# Substitutions in a minibinder against bacterial ribosomal protein bS20

Target, small ribosomal subunit protein bS20: MATHKSALKRHRQNLKRRERNRQVKGGIRKGAKRVRMAVEAGDIELAQEWLAITIKRLDKAAEKGVIHKNNAARRKSRLTRLVNQAAAAQAQ

Starting design, a 76-residue minibinder: SALDARFISRVLSRVIRQAGDHPDPRAMTRMMRELMEVDGVSARTLLGHARRIARERPSVGAEAMVRAAEELVRQA

A model of the two together, with the target as the first chain:
Amino acid sequence: MATHKSALKRHRQNLKRRERNRQVKGGIRKGAKRVRMAVEAGDIELAQEWLAITIKRLDKAAEKGVIHKNNAARRKSRLTRLVNQAAAAQAQ
Amino acid sequence: SALDARFISRVLSRVIRQAGDHPDPRAMTRMMRELMEVDGVSARTLLGHARRIARERPSVGAEAMVRAAEELVRQA
């Protein structure tokens, strides 16, 4: 049974959750852009470093329910493919 | 942050090295504008990085990056 104090507590928790989710999504977006910028600069080692960071962020976001597991898997696959293709091209 | 500064410095240094003796000022400017957009860094911050790279490892490419960054500051 919800009380006035219970409703206020739930509201404050919802505000904290929304801010956490926004920061998590922001970190994923920044990480993905850094991967792409490193690839554009021709620095595959830096791209791989930020790929690993961004994959960890995607996995955590899926674990916390910030994004769906299928969304995380798709984003990881696309970024990994981008880096692998760039690495293969540089080796030729 | 230290992570941000390392990323910026590494990207600029790589672009400078790739330029060799034939820098492309438009490509350098495009990369710097992308850094500004992604990381929220100012043109003045990018100029600081470019000048440090040019002092530490002088080259035609580093001088070109400094000039491109100066132009971005002037336009800002």
């Amino acid at each position: 049974m919800a009380t006035h104090k219970s409703a206020l507590k739930r509201h404050r928790q919802n505000l904290k959750r929304r801010e956490r989710n926004r920061q998590v999504k922001g970190g994923i977006r920044k990480g993905a852009k850094r991967v792409r910028m490193a690839v554009e600069a021709g620095d595959i080692e830096l791209a791989q470093e930020w790929l690993a960071i961004t994959i960890k962020r995607l996995d955590k976001a899926a674990e916390k329910g910030v994004i769906h597991k299928n969304n995380a898997a798709r984003r990881k696959s696309r970024l990994t493919r981008l880096v692998n293709q760039a690495a293969a091209a540089q080796a030729q | 942050s230290a992570l941000d500064a390392r990323f910026i410095s590494r990207v600029l240094s790589r672009v400078i090295r790739q330029a060799g003796d034939h820098p492309d000022p438009r490509a350098m400017t495009r990369m710097m504008r992308e850094l500004m957009e992604v990381d929220g860094v100012s043109a003045r911050t990018l100029l600081g990085h470019a000048r440090r790279i040019a002092r530490e490892r002088p080259s035609v490419g580093a001088e070109a990056m400094v000039r491109a960054a100066e132009e971005l500051v002037r336009q800002a």

The site comprised two helical stretches of the target and the loop at Gly42 and Asp43 between them. Target Met37, Ala41, Leu46 and Trp50 formed a nonpolar surface, flanked by basic residues (Lys30, Lys33, Arg34) and acidic ones (Glu40, Asp43, Glu45, Glu49). The binder engaged it through helices 1 and 2.

All structures were predicted, and the binding outcomes were computed from them rather than measured. Each mutant was made from, and compared with, the best design at that point, termed the working design.

## The charged borders and the Trp50 edge

Binder Arg6 to Gln, in helix 1, was predicted to be neutral. Arginine had formed a salt bridge with target Glu49, whereas glutamine made no lasting contact. That ion pair therefore appeared dispensable, and the working design kept Arg6.

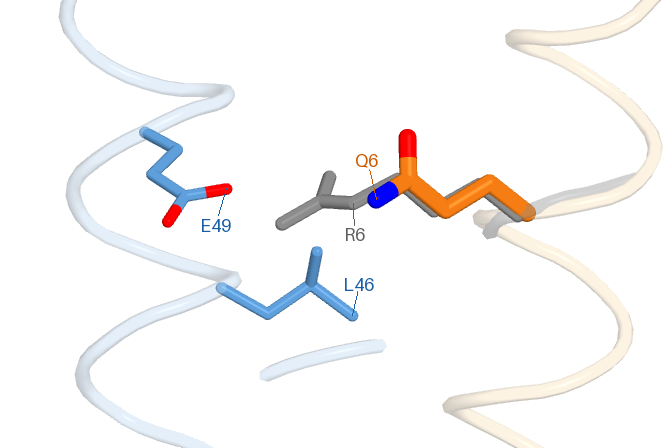
Binder Arg6 to Gln, with the old side chain in gray, the new one in orange, and target Leu46 and Glu49 in blue. Only one of the repeated predictions is pictured each time, with dashes for its possible hydrogen bonds; the text counts only contacts that most of the models share.

The Asp39 to Glu mutant, altered in binder helix 2, was predicted to bind more tightly. Both acids formed salt bridges with target Lys30 and Arg34, while elsewhere binder Arg14 stopped resting against target Gly42. The longer side chain may have reached this part of the target more comfortably, although the unchanged partners left the cause uncertain. Glu39 was carried forward.

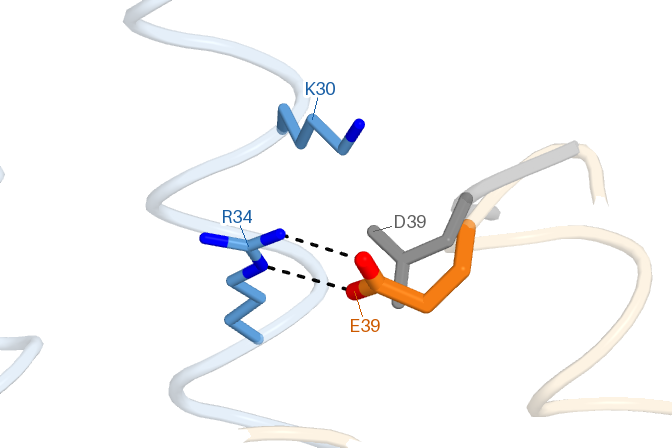
Binder Asp39 to Glu, shown with target Lys30 and Arg34.

Predicted affinity rose with binder Leu3 to Glu, near the start of helix 1. Glutamate lay against target Trp50, as leucine had, and gained no salt bridge, so the contacts did not explain the improvement. Possibly its methylene groups preserved the packing while its carboxylate suited the solvent and the target's basic residues. Glu3 entered the working design.

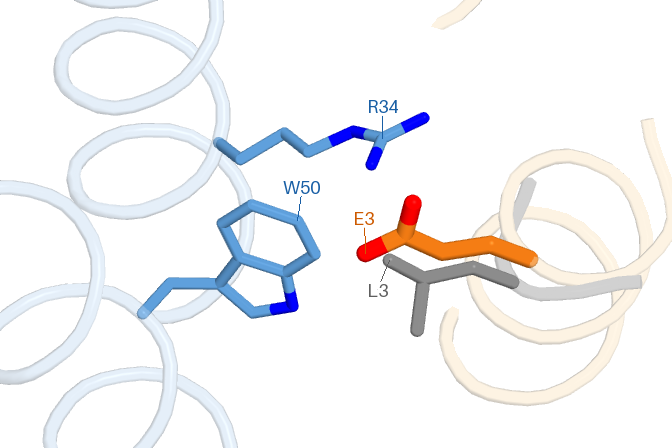
Binder Leu3 to Glu, beside target Arg34 and Trp50.

## The Met37 patch and the adjoining loop

Changing binder Met31 to Leu, in helix 2, left predicted affinity about the same. In the working design, methionine touched target Met37, Glu40 and Ala41. Leucine reached only Met37, and binder Arg14 also lost its packing against Ala41. A shorter, branched hydrophobic residue thus seemed adequate, but Met31 was retained.

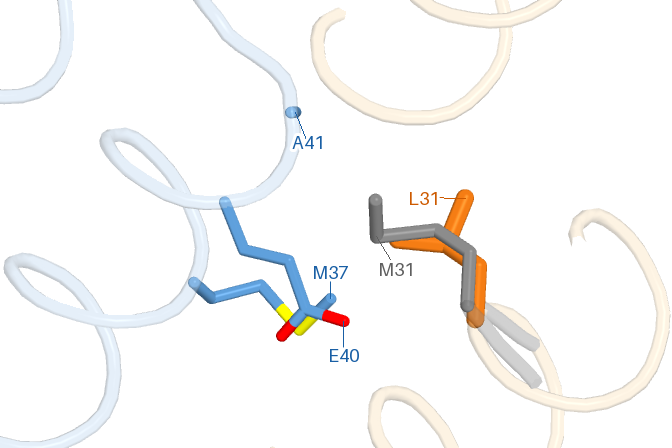
Binder Met31 to Leu, with target Met37, Glu40 and Ala41.

At the same position, Met31 to Asn was predicted to be deleterious. Asparagine kept none of methionine's contacts with target Met37, Glu40 and Ala41. Lost packing need not have been the cause, since placing a polar amide near a nonpolar patch, without a hydrogen-bond partner on the target, could carry its own cost. The substitution was not kept.

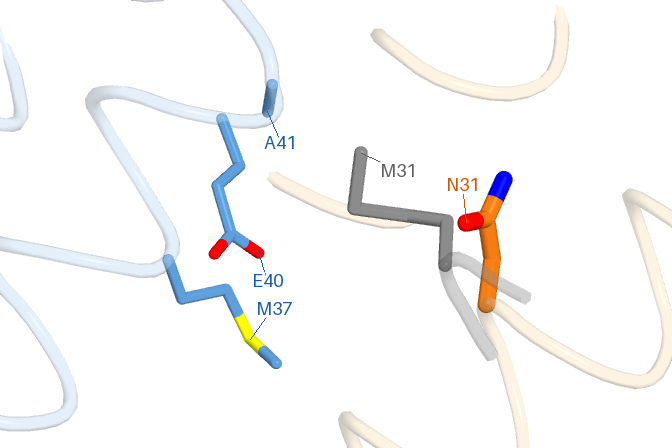
Binder Met31 to Asn, with target Met37, Glu40 and Ala41.

Binder Arg14 to Gly, in helix 1, was predicted to boost binding. Arginine had lain against target Ala41 and Asp43 and donated a hydrogen bond to the Gly42 backbone, whereas glycine only grazed Ala41. However, binder Val15 and Gln18 now settled against Ala41, and Gln18 gained a hydrogen bond to the backbone of target Glu40. Binder Val11 lost contact with target Met37, as did binder Met31 with Ala41. Removing the bulky side chain plausibly let this end of helix 1 sit closer to the target, outweighing glycine's usual cost in a helix. Gly14 was carried forward.

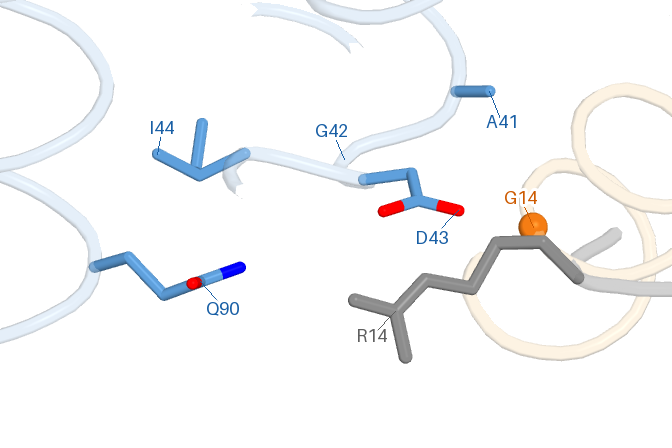
Binder Arg14 to Gly, with target Ala41, Gly42, Asp43, Ile44 and Gln90.

One helical turn further along, binder Arg17 to Lys was computed to be neutral. Arginine had merely brushed target Asp43, and lysine had no persistent partner. With the charge conserved, there was probably little to lose, and Arg17 stayed.

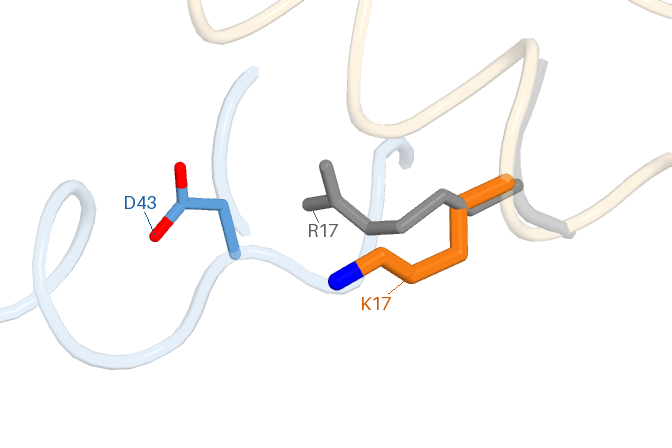
Binder Arg17 to Lys, near target Asp43.

## The nonpolar center and its rim

The Val38 to Tyr mutant, in binder helix 2, was predicted to bind about as tightly as the working design. Valine had packed against target Lys33 and Met37. Tyrosine kept the Lys33 contact and added a hydrogen bond to it, but left Met37. Meanwhile, target Lys30 exchanged its salt bridge with binder Glu39 for one with binder Asp4. These gains and losses may have canceled, and Val38 was retained.

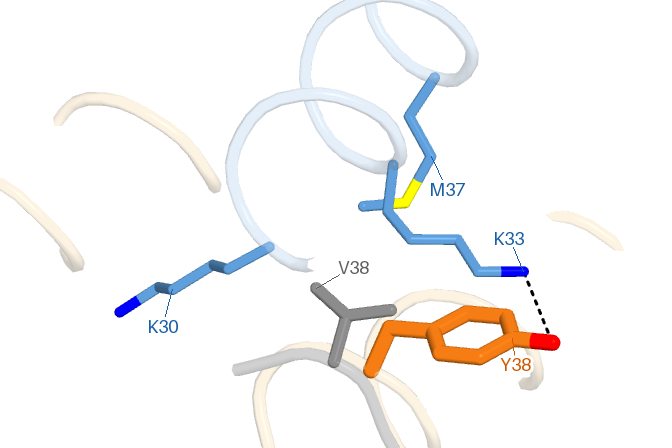
Binder Val38 to Tyr, with target Lys30, Lys33 and Met37.

Binder Phe7 to Trp, in helix 1, was predicted to diminish binding. Both rings nestled among target Arg34, Met37, Leu46 and Trp50. With tryptophan, however, binder Glu3 parted from Trp50 and binder Arg6 lost its salt bridge to target Glu49. The larger indole presumably displaced the neighboring part of the helix while gaining no new partner. Phe7 remained in place.

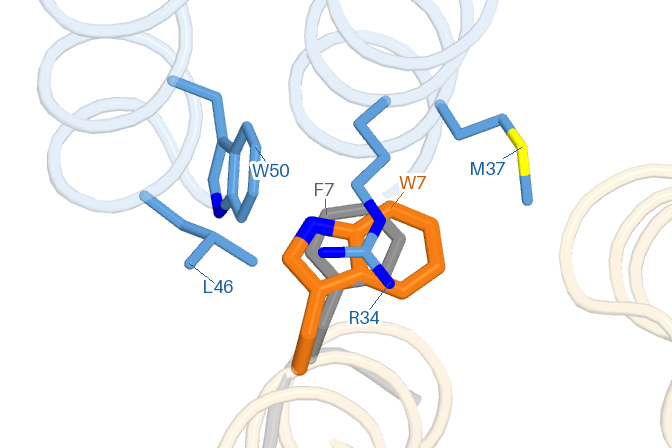
Binder Phe7 to Trp, among target Arg34, Met37, Leu46 and Trp50.

Predicted affinity was essentially unchanged by binder Arg6 to Met. The salt bridge to target Glu49 disappeared, and methionine established nothing in its place. Together with the glutamine mutant, this suggested that the bridge contributed little, as is common for ion pairs that compete with water. The working design was unaltered.

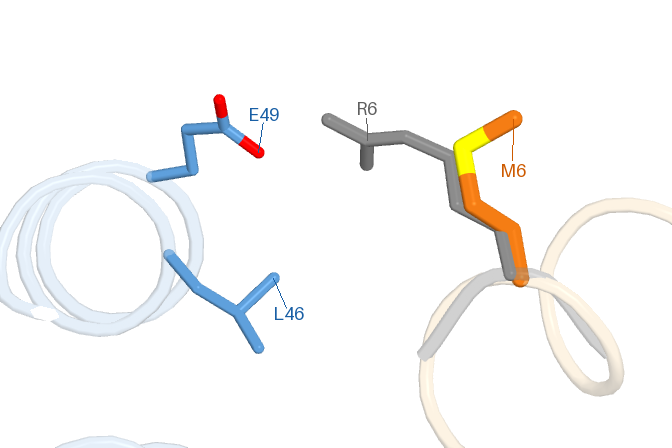
Binder Arg6 to Met, shown with target Leu46 and Glu49.

## Positions outside the contact surface

Binder Val66 to Ile, in helix 4, was predicted to be neutral. Neither residue engaged the target, so the extra carbon had no evident role at the interface. Val66 was kept.

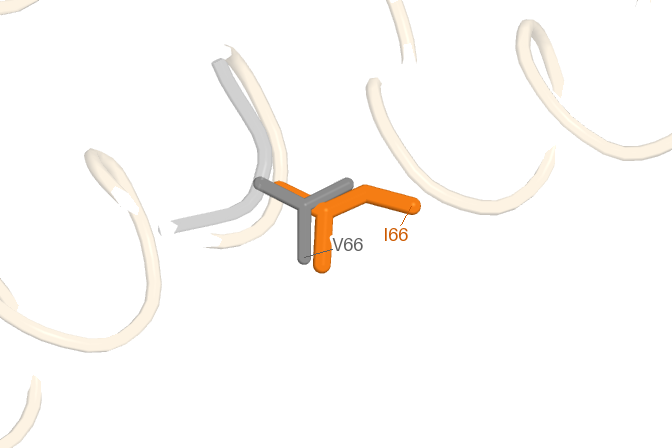
Binder Val66 to Ile, with no target residue close enough to be drawn.

In helix 2, binder Arg30 to Lys made no appreciable difference to computed binding. Both side chains were positively charged and neither held a stable contact with the target. The substitution was not adopted.

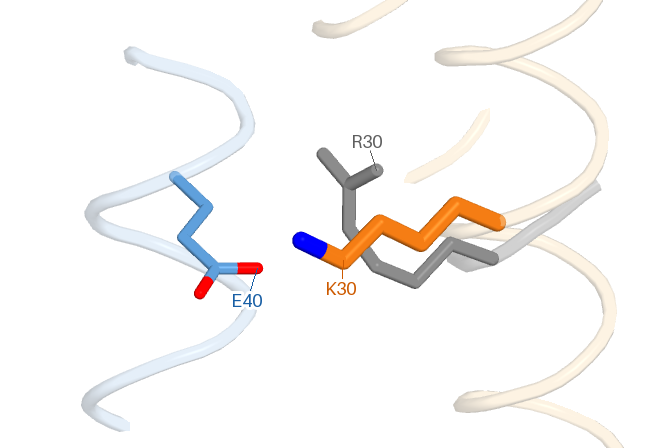
Binder Arg30 to Lys, shown with target Glu40.

Binder Arg30 to Met was also predicted to be neutral. Methionine, like arginine, found no regular partner on the target, and the result implied that even the positive charge mattered little here. Arg30 stayed in the working design.

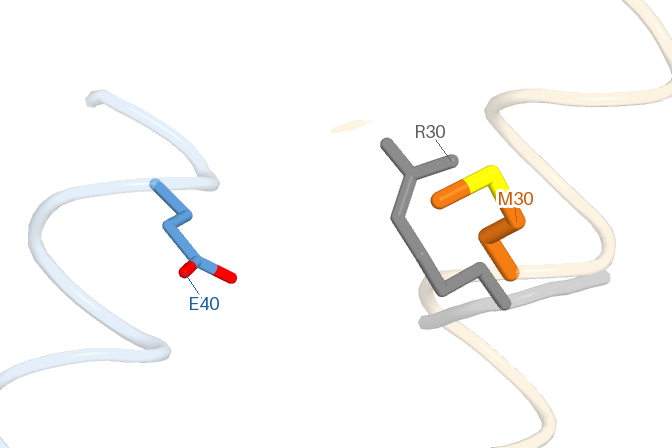
Binder Arg30 to Met, shown with target Glu40.

## Along the target helix from Lys30 to Ala41

Replacing binder Glu39 with Leu left predicted affinity about level. The salt bridges to target Lys30 and Arg34 gave way to packing against Arg34. In addition, binder Glu37 formed a salt bridge with target Lys33, and binder Val38 met target Lys30. Arginine and lysine have long hydrocarbon stems, so nonpolar contacts and the new ion pair may have compensated for the lost bridges. Glu39 was retained.

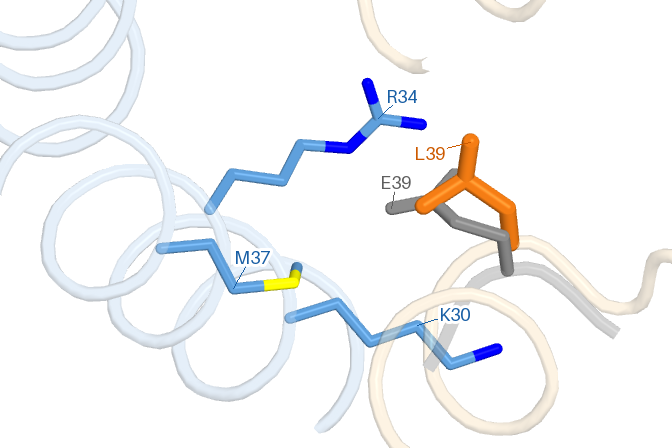
Binder Glu39 to Leu, with target Lys30, Arg34 and Met37.

Binder Gln18 to Asn, in helix 1, was computed to be neither favorable nor unfavorable. Glutamine had hydrogen-bonded to the backbone of target Glu40 and rested against Ala41, while asparagine hydrogen-bonded to the backbone of both. Either amide apparently suited the end of this target helix, and Gln18 was kept.

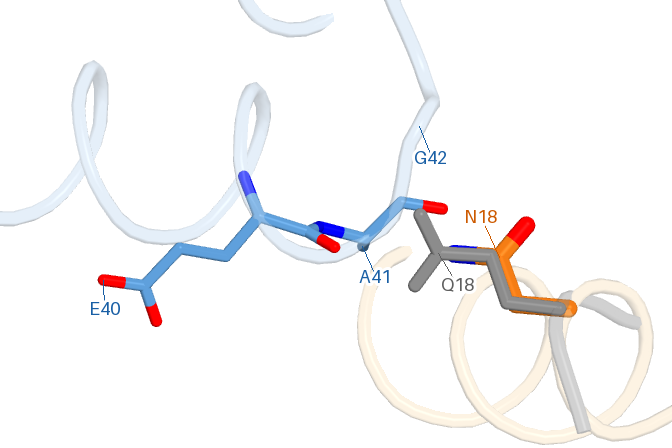
Binder Gln18 to Asn, beside target Glu40, Ala41 and Gly42.

The binder Met31 to Ala substitution was predicted to be neutral. Methionine by then touched target Met37 and Glu40, and alanine reached neither. This packing thus seemed dispensable, pointing to polarity as the likelier problem with asparagine, although that mutant had been assessed before Gly14 was introduced. Met31 was left in place.

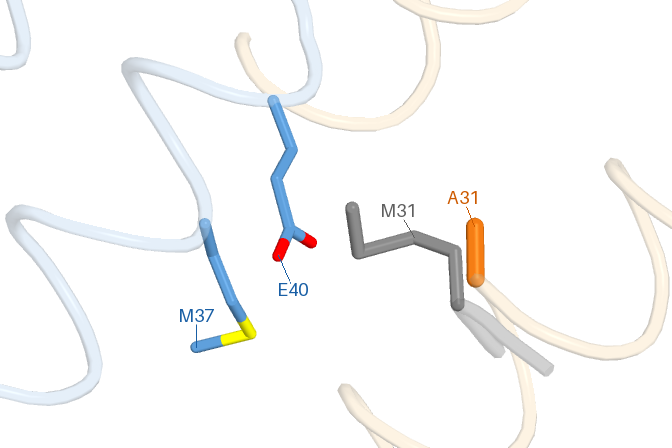
Binder Met31 to Ala, with target Met37 and Glu40.

## The interface as a whole

The best design of the series: SAEDARFISRVLSGVIRQAGDHPDPRAMTRMMRELMEVEGVSARTLLGHARRIARERPSVGAEAMVRAAEELVRQA

It combined Leu3 to Glu, Arg14 to Gly and Asp39 to Glu. It was predicted to bind far more tightly than the starting design, and its interface was modelled with confidence.

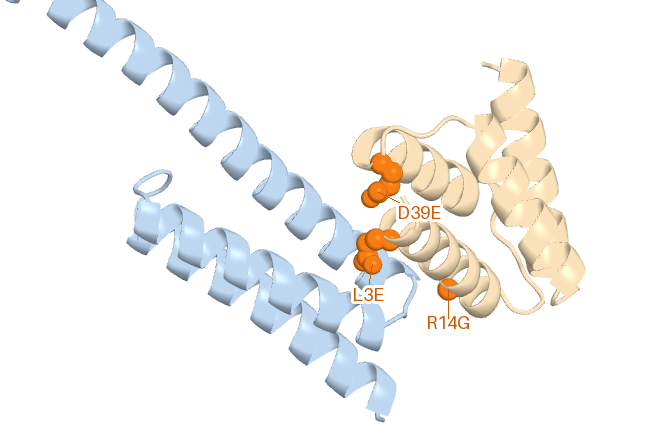
The whole final complex, with the target in pale blue, the binder in pale orange and the side chains that differ from the start as orange spheres.

Overall, the predictions favored a nonpolar center with polar margins. Binder Phe7 sat among target Arg34, Met37, Leu46 and Trp50, while binder Met31, Glu34, Leu35 and Val38 covered Met37. Position 31 accepted methionine, leucine or alanine, and position 38 valine or tyrosine. Around this center, binder Asp4 and Glu39 paired with the target's basic border, and binder Arg10 with target Asp43 and Glu45. Binder positions 4, 10, 34 and 35 were never varied, so their roles rested on modelled contacts alone, including the potentially repulsive approach of Glu34 to target Glu40.

At the binder's margins, the predictions favored glutamate over leucine at position 3, and glutamate over aspartate at position 39, where leucine served about as well as glutamate. They preferred glycine to arginine at position 14, with Val15 and an amide at position 18 meeting the target near Ala41, and they were indifferent to the Arg6 salt bridge. The features to avoid, according to the models, were the larger tryptophan ring at position 7, a long arginine facing the loop at position 14, and a polar asparagine at position 31 beside target Met37.